The target is CtsR, a transcriptional regulator from Bacilli. The site combines a stretch of helices and loops near its N-terminus with a largely polar surface in its C-terminal half. The starting design is a 72-residue minibinder that meets it with an N-terminal loop and two helices.

Target sequence: MKNMSDIIEQYLKQLLEQSGDAVEIKRSKIAEKFDCVPSQLNYVIKTRFTNEHGYEIESKRGGGGYIRITKIESNNQGAFIDHLSAMTGQHVSQQKAEHIIDALSHNDLISDREKRLLLATIHRDTLYVDVPYRDYIRANILQSVLTVVRYH

Starting binder: HSDHPTPEEARENGRLLLEAQLETLEKIKKSSDPERKARLQANLADLMQEYKDNVKQAKENAEEDAEYAAAQ

Co-folded model of the target and the binder:
């Protein structure tokens, strides 16, 4: 089910696709378009357009509410997967792993069923050992998955 | 170690969501159009749920940070 935050996210992604993976927008125009409040837009940008999802955000100081959204490596799946591998590293928390798995699904590199299976596999209740070893095992699993996705 | 939002970042995300709720309430108070009011009320409910989710995630992150501290 799509809430307003999802609708705003989808619109911004559409703009990026139409504008060659970079767009500069005024927050007030988005707020007017969706009849949403500035704080909701700030939250959506901060949480839905992360490096793990494949984006860079630049807020222009003194720009009166302009933001620049750039999509990282949109046309090179190998480079995108290498980016996710670098972010995973040798140890990864559950929340960061969830974001990386979501980014794979969002970019159609894994199916929704594969996403659900991976989320269950890397969960702290499944990896029933203490930190730091739990995070090392989680990273090893995710790196193995990324290798399969990259070269399959 | 900290590859998830810090407690400060989680508090800021929560602050944004609470601000959004208050701002949306002000719009509801100023609206006389029933359909617009209904849409704003639906968005308010969604913002409340996003806030609850943010709090839950921050709590889980704090529990994990404590687990790391104990493993030192």
């Amino acid at each position: 089910m799509k809430n307003m935050s999802d609708i705003i996210e989808q619109y911004l992604k559409q703009l990026l696709e139409q504008s060659g993976d970079a767009v500069e927008i005024k927050r007030s125009k988005i707020a007017e378009k969706f009849d949403c409040v500035p704080s909701q837009l700030n939250y959506v940008i901060k949480t839905r357009f992360t490096n793990e999802h494949g984006y860079e955000i630049e807020s222009k100081r003194g720009g009166g509410g302009y933001i620049r959204i750039t999509k990282i490596e949109s046309n090179n799946q190998g480079a995108f997967i290498d980016h996710l591998s670098a972010m995973t590293g040798q140890h990864v928390s559950q929340q960061k792993a969830e974001h990386i798995i979501d980014a794979l699904s969002h970019n159609d590199l894994i199916s929704d069923r594969e996403k659900r299976l991976l989320l269950a596999t890397i969960h702290r209740d499944t990896l029933y050992v203490d930190v730091p070893y739990r995070d090392y095992i989680r990273a090893n699993i995710l790196q193995s998955v990324l290798t399969v996705v990259r070269y399959h | 170690h900290s590859d998830h939002p810090t407690p400060e970042e989680a508090r800021e995300n929560g602050r944004l969501l609470l601000e959004a709720q208050l701002e949306t309430l002000e719009k509801i108070k100023k609206s006389s159009d029933p359909e617009r009011k209904a849409r704003l009320q639906a968005n308010l409910a969604d913002l409340m749920q996003e806030y609850k989710d943010n709090v839950k995630q921050a709590k889980e992150n704090a529990e994990e940070d404590a687990e790391y501290a104990a493993a030192q």

All structures and outcomes here are computed rather than measured, and reflect a model's judgement of the interface. Each candidate is made from, and compared with, the baseline, meaning the best design so far. Residues belong to the binder unless assigned to the target.

## Candidate 1

Q: What does the charge reversal E23R do in helix 1?

A: Predicted affinity holds about level, and the baseline stays. E23 touches target V37 and hydrogen-bonds to the backbone and side chain of target S39. Arginine keeps only the valine contact. E19 also loses its bond to that serine, but the backbone of A20 gains one, which may partly compensate.

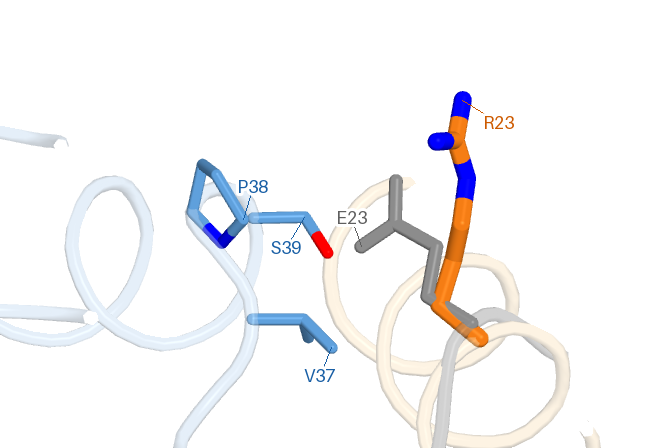
E23R beside target V37, P38 and S39, with the old side chain gray, the new one orange and target residues blue. Dashes in these pictures mark polar contacts in a single prediction; the description keeps to bonds found in a majority of the models.

## Candidate 2

Q: How does E50T, in helix 2, fare?

A: It is predicted to be harmless, though no gain, and is not kept. Threonine gives up a hydrogen bond to target S5 and a salt bridge with target R48. It rests instead against target Y43, to which N54 now hydrogen-bonds, so the trade appears roughly even.

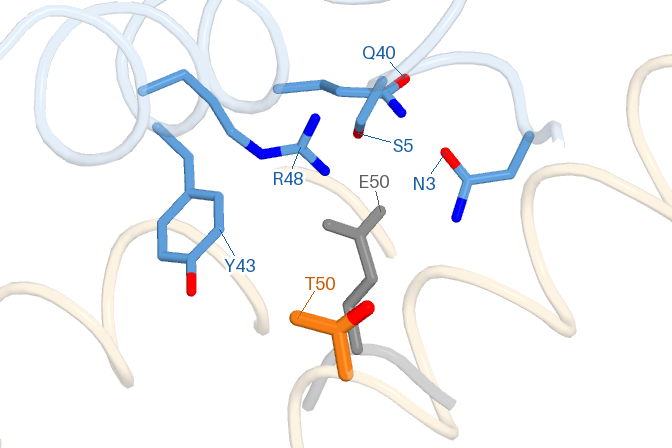
E50T among target S5, Y43 and R48.

## Candidate 3

Q: What follows from L17I+Y68E, one change in each helix?

A: The modelled interface deteriorates, and the pair is dropped. Isoleucine meets target Y43 as leucine does. Y68 lies against target V131, P132 and D135 and hydrogen-bonds to the aspartate. Glutamate loses that bond and the proline contact, and sets one negative charge beside another. Repulsion is a plausible cause, but neither change is tested alone.

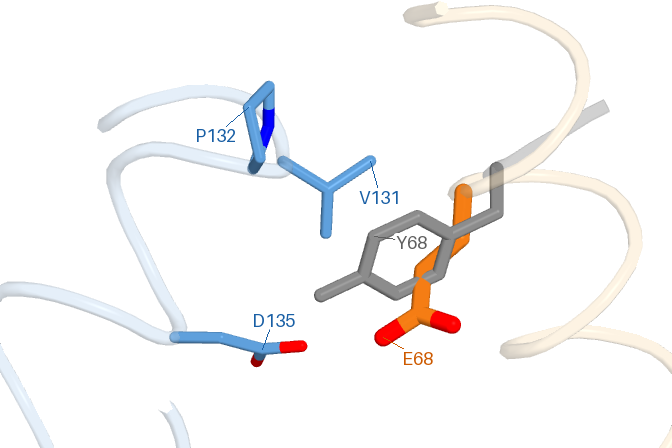
Y68E with target V131, P132 and D135.

## Candidate 4

Q: What happens with R36Y in helix 2?

A: Predicted affinity falls, so R36 stays. Its salt bridge with target D35 becomes a simple contact with tyrosine, and K27 also loses its salt bridge and backbone hydrogen bond to that residue. This acidic spot seems to prefer a positive partner to a neutral ring.

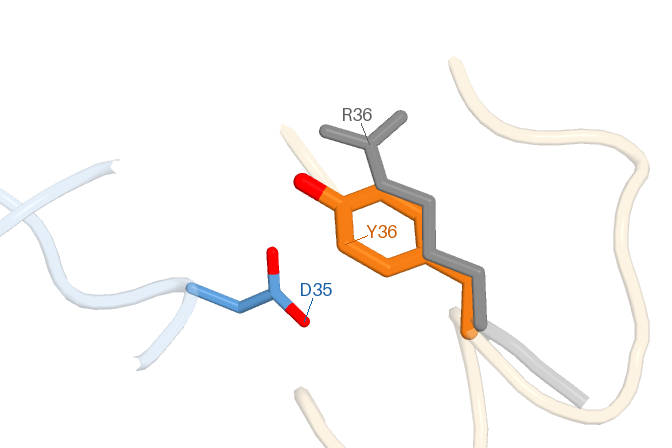
R36Y next to target D35.

## Candidate 5

Q: L47E puts an acid in helix 2. With what result?

A: By the model, this candidate is far less likely to bind, and it is discarded. L47 sits against target Q40. The variant cannot be placed reliably on the target, so its contacts are unknown. One possibility is that the interface would strip water from the new charge without supplying a partner.

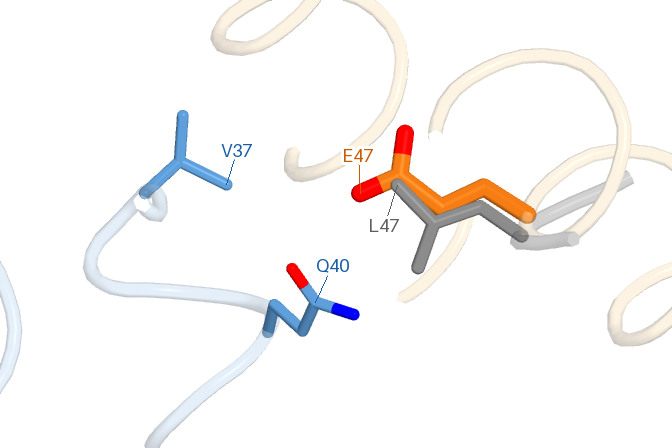
L47E laid onto the baseline's pose, near target V37 and Q40.

## Candidate 6

Q: What does D3N+P5E do in the N-terminal loop?

A: Predicted affinity rises, making this the new baseline. Asparagine keeps the aspartate's hydrogen bonds to target S93, adds one to the backbone of target H91, and touches target V92 instead of target K96. E5 retains proline's contact with target Q95 and adds a bond through its own backbone, which now has the NH that proline lacks. The backbone of H4 bonds to target S93, while H1 releases target H91. A better-bonded loop probably explains the gain, though the credit cannot be divided.

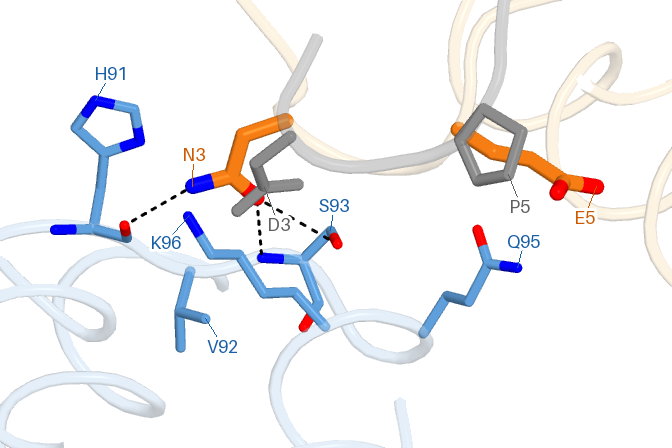
D3N+P5E along target H91, V92, S93, Q95 and K96.

## Candidate 7

Q: How does the more hydrophobic pair E9Y+Q57M compare?

A: It is predicted to be harmful and is left behind. In helix 1, Y9 leans on target K46, which E9 only grazes. In helix 2, methionine touches target Q95 as glutamine does. H4 loses its hold on target S93, which may matter, but the contacts single out neither change.

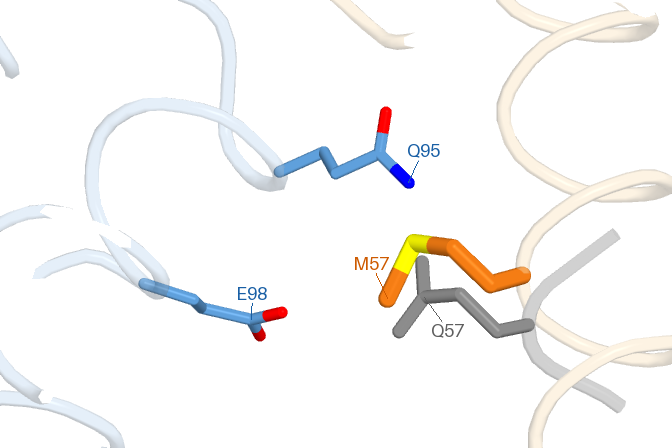
Q57M near target Q95 and E98.

## Candidate 8

Q: What is the effect of N13Q+E60S?

A: The candidate is about as likely to bind, by the model, and the baseline stands. In helix 1, Q13 stays on target Y43 and exchanges a hydrogen bond to target K46 for contact with target K46 and T47. In helix 2, the salt bridge from E60 to target R124 becomes a serine hydrogen bond. Gains and losses seem to cancel.

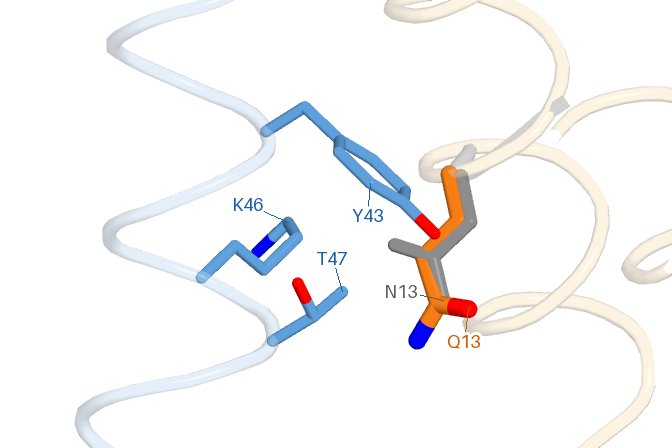
N13Q beside target Y43, K46 and T47.

## Candidate 9

Q: What comes of N43Q+N61T, both in helix 2?

A: Predicted affinity falls sharply, and both asparagines stay. Q43 still touches target M4 but lacks the hydrogen bond to target Q40. T61 loses the bond to target Q95 and finds no lasting contact. Binder N3 also loses its bonds to target H91 and S93. Hydrogen bonds depend on reach and angle, which may be why these polar replacements, taken together, cost so much.

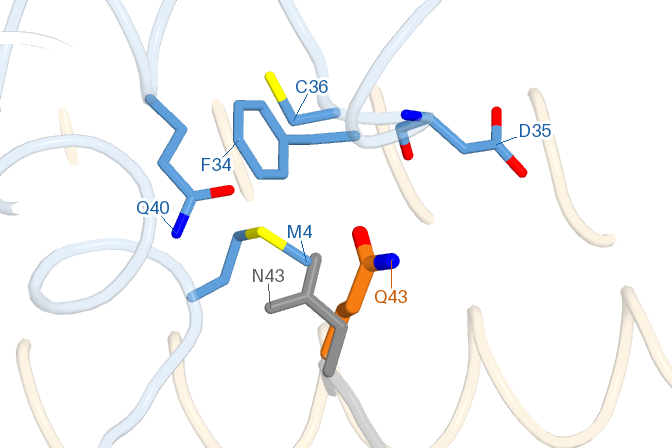
N43Q with target M4, C36 and Q40.

## Candidate 10

Q: What does E5K do to the loop's interface?

A: The modelled interface deteriorates, so E5 is retained. Lysine makes the same contact and backbone hydrogen bond with target Q95, leaving the result unexplained by contacts. A longer-range effect of the reversed charge is possible.

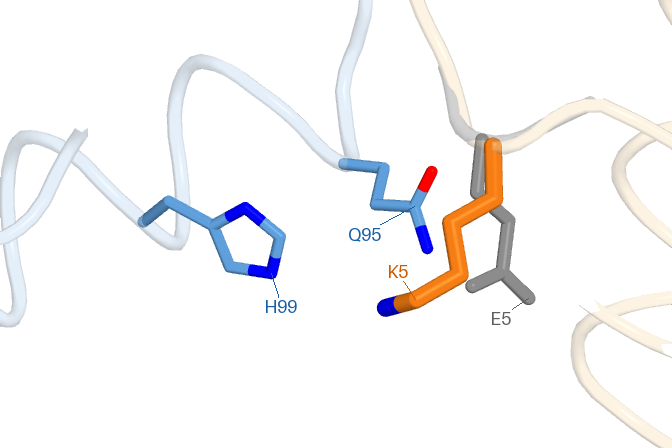
E5K near target Q95 and H99.

## Candidate 11

Q: How does helix 2 take N43D+E64Y?

A: The pair is predicted to be very harmful and is rejected. D43 keeps touching target M4 but loses the bond to target Q40, perhaps because aspartate lacks the amide's hydrogen-bond donor. Y64 touches target S93, V131 and D135 and bonds to the last, removing a like-charge pairing but forfeiting the salt bridges with target R124 and R134. Either loss, or both, could be responsible.

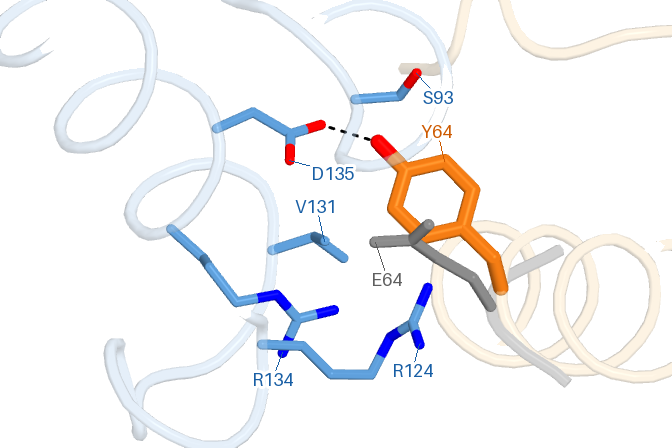
E64Y among target S93, R124, V131, R134 and D135.

## Candidate 12

Q: And E60Y, one turn earlier in that helix?

A: Predicted affinity hardly moves, and the baseline is unchanged. Tyrosine replaces the salt bridge to target R124 with contact against that arginine and a hydrogen bond to target Q94. E63 takes over the salt bridge, which may make E60 dispensable.

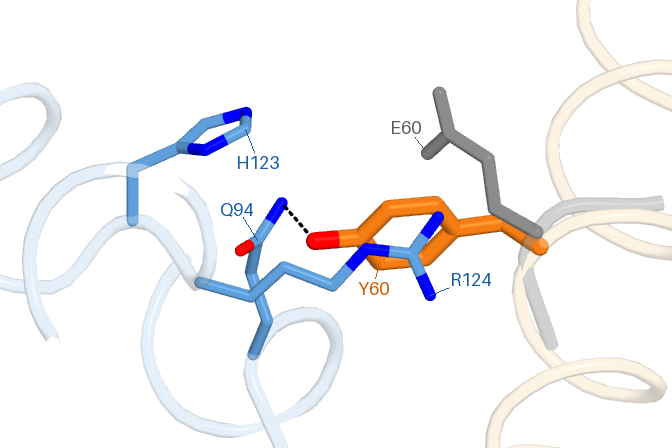
E60Y beside target Q94, H123 and R124.

## Candidate 13

Q: What does L16N+K27Y do in helix 1?

A: The modelled interface deteriorates severely, and neither change is kept. L16 nestles against target N42 and Y43, whereas asparagine only brushes target Y43 and K46. Y27 still meets target V37 but loses lysine's salt bridge and hydrogen bond with target D35. Lost hydrophobic cover and lost charge pairing may both contribute.

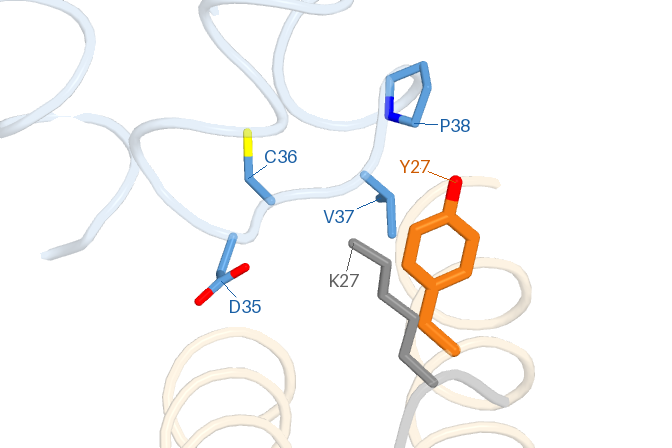
K27Y with target D35, C36, V37 and P38.

## Candidate 14

Q: What happens when N61L is made on its own?

A: The design is less likely to bind, by the model, so N61 remains. Leucine touches target Q95 but cannot reproduce the amide's hydrogen bond. Binder N3 and H4 also lose their bonds to target S93. Loop bonds likewise vanish in the candidate carrying N61T, suggesting that this helix 2 asparagine helps seat the loop.

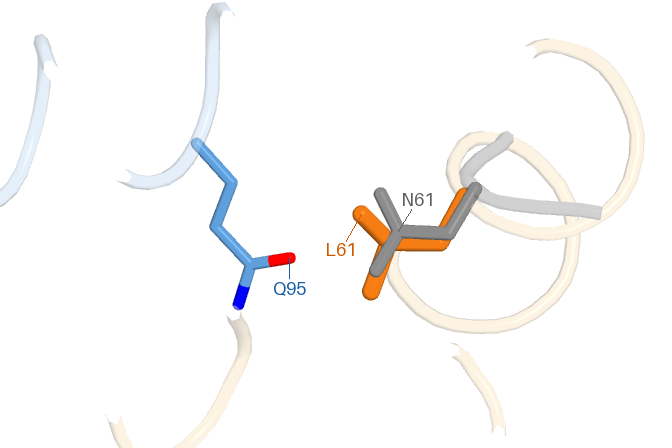
N61L next to target Q95.

## Candidate 15

Q: How does L22K, in helix 1, compare with the baseline?

A: It is predicted to be helpful and joins D3N+P5E in the baseline. Neither leucine nor lysine has a lasting contact with the target, and the only addition is E19 settling against target S39. The contacts explain little here. Lysine may simply suit a position outside the interface, if it faces water.

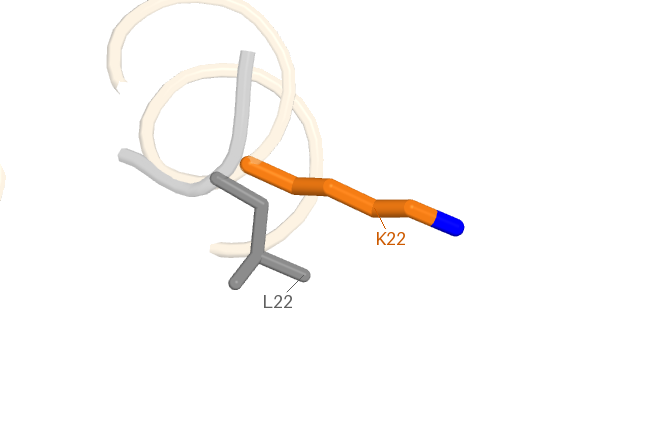
L22K, with no target residue close enough to draw.

## Candidate 16

Q: What does L47D, with its short acidic side chain, do?

A: Predicted affinity falls steeply, and the baseline holds. Aspartate loses leucine's contact with target Q40 and gains no steady replacement. E50 loses its bond to target S5 and, with N54, bonds to target Y43. Together with L47E, this suggests that negative charge is poorly tolerated here.

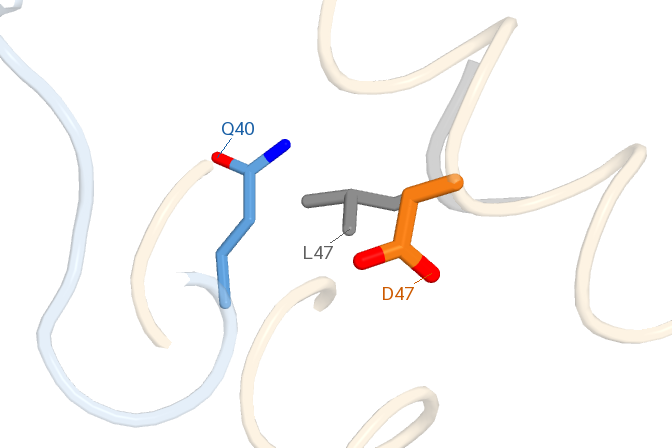
L47D near target Q40.

## Candidate 17

Q: What about L47M at the same position?

A: The modelled interface deteriorates, though less than with either acid, and leucine stays. Methionine preserves the contact with target Q40, yet E50 again shifts from target S5 to target Y43, and N13 loses touch with that tyrosine. Being hydrophobic appears insufficient, so leucine's branched shape probably matters too.

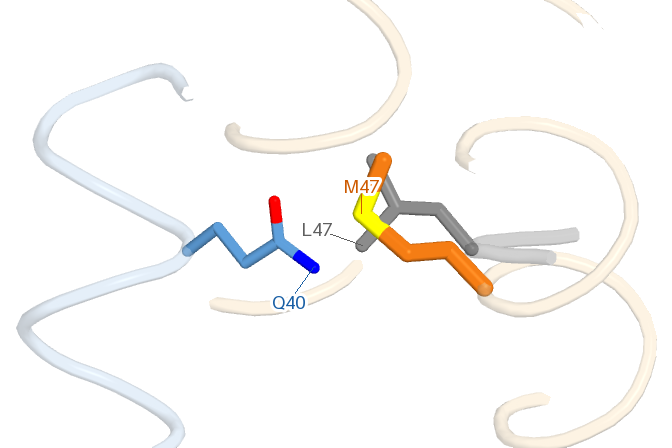
L47M beside target Q40.

## Candidate 18

Q: R15Q+E23Q removes opposite charges from helix 1. What results?

A: The pair is predicted to be neutral and is not adopted. Position 15 has no steady target contact either way. Q23 reproduces glutamate's contact with target V37 and its bonds to target S39, so these evidently need no charge. E12 gains a salt bridge with target K46, with no net benefit to the candidate.

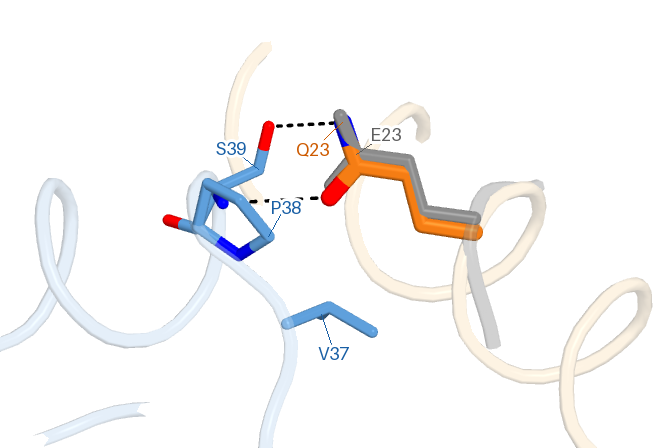
E23Q with target V37, P38 and S39.

## The resulting design

The best design carries D3N+P5E+L22K. Its modelled interface is confident, and its predicted affinity is far above that of the start.

Final binder: HSNHETPEEARENGRLLLEAQKETLEKIKKSSDPERKARLQANLADLMQEYKDNVKQAKENAEEDAEYAAAQ

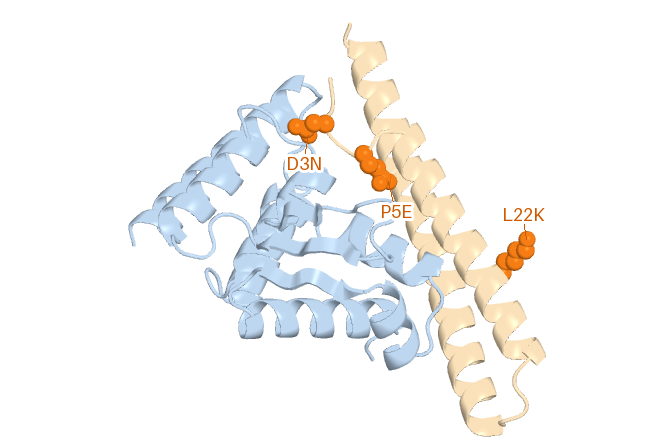
The whole final complex, with the target pale blue, the binder pale orange and side chains that differ from the start as orange spheres.

## What the predictions favor

Around target Q40, the predictions favor leucine at 47, where acids are very costly and even methionine falls short. They also favor a positive partner for target D35, shown directly for R36. Evidence from paired changes supports K27 at the same aspartate, a hydrogen-bonding N43 at target Q40, and hydrophobic L16 against target N42 and Y43.

Along target H91 to Q95, the model prefers a hydrogen-bonded loop carrying N3 and E5 together, with N61 bonding to target Q95. Paired changes again suggest keeping acidic E64 for target R124 and R134, and aromatic Y68 against target V131, P132 and D135. Away from the interface, lysine is preferred to leucine at 22.

Positions 13, 15, 23, 50 and 60 tolerate the replacements tried. The predictions argue against acids at 47, lysine at 5, and trading the salt bridge at 36 or the hydrogen bond at 61 for contact alone.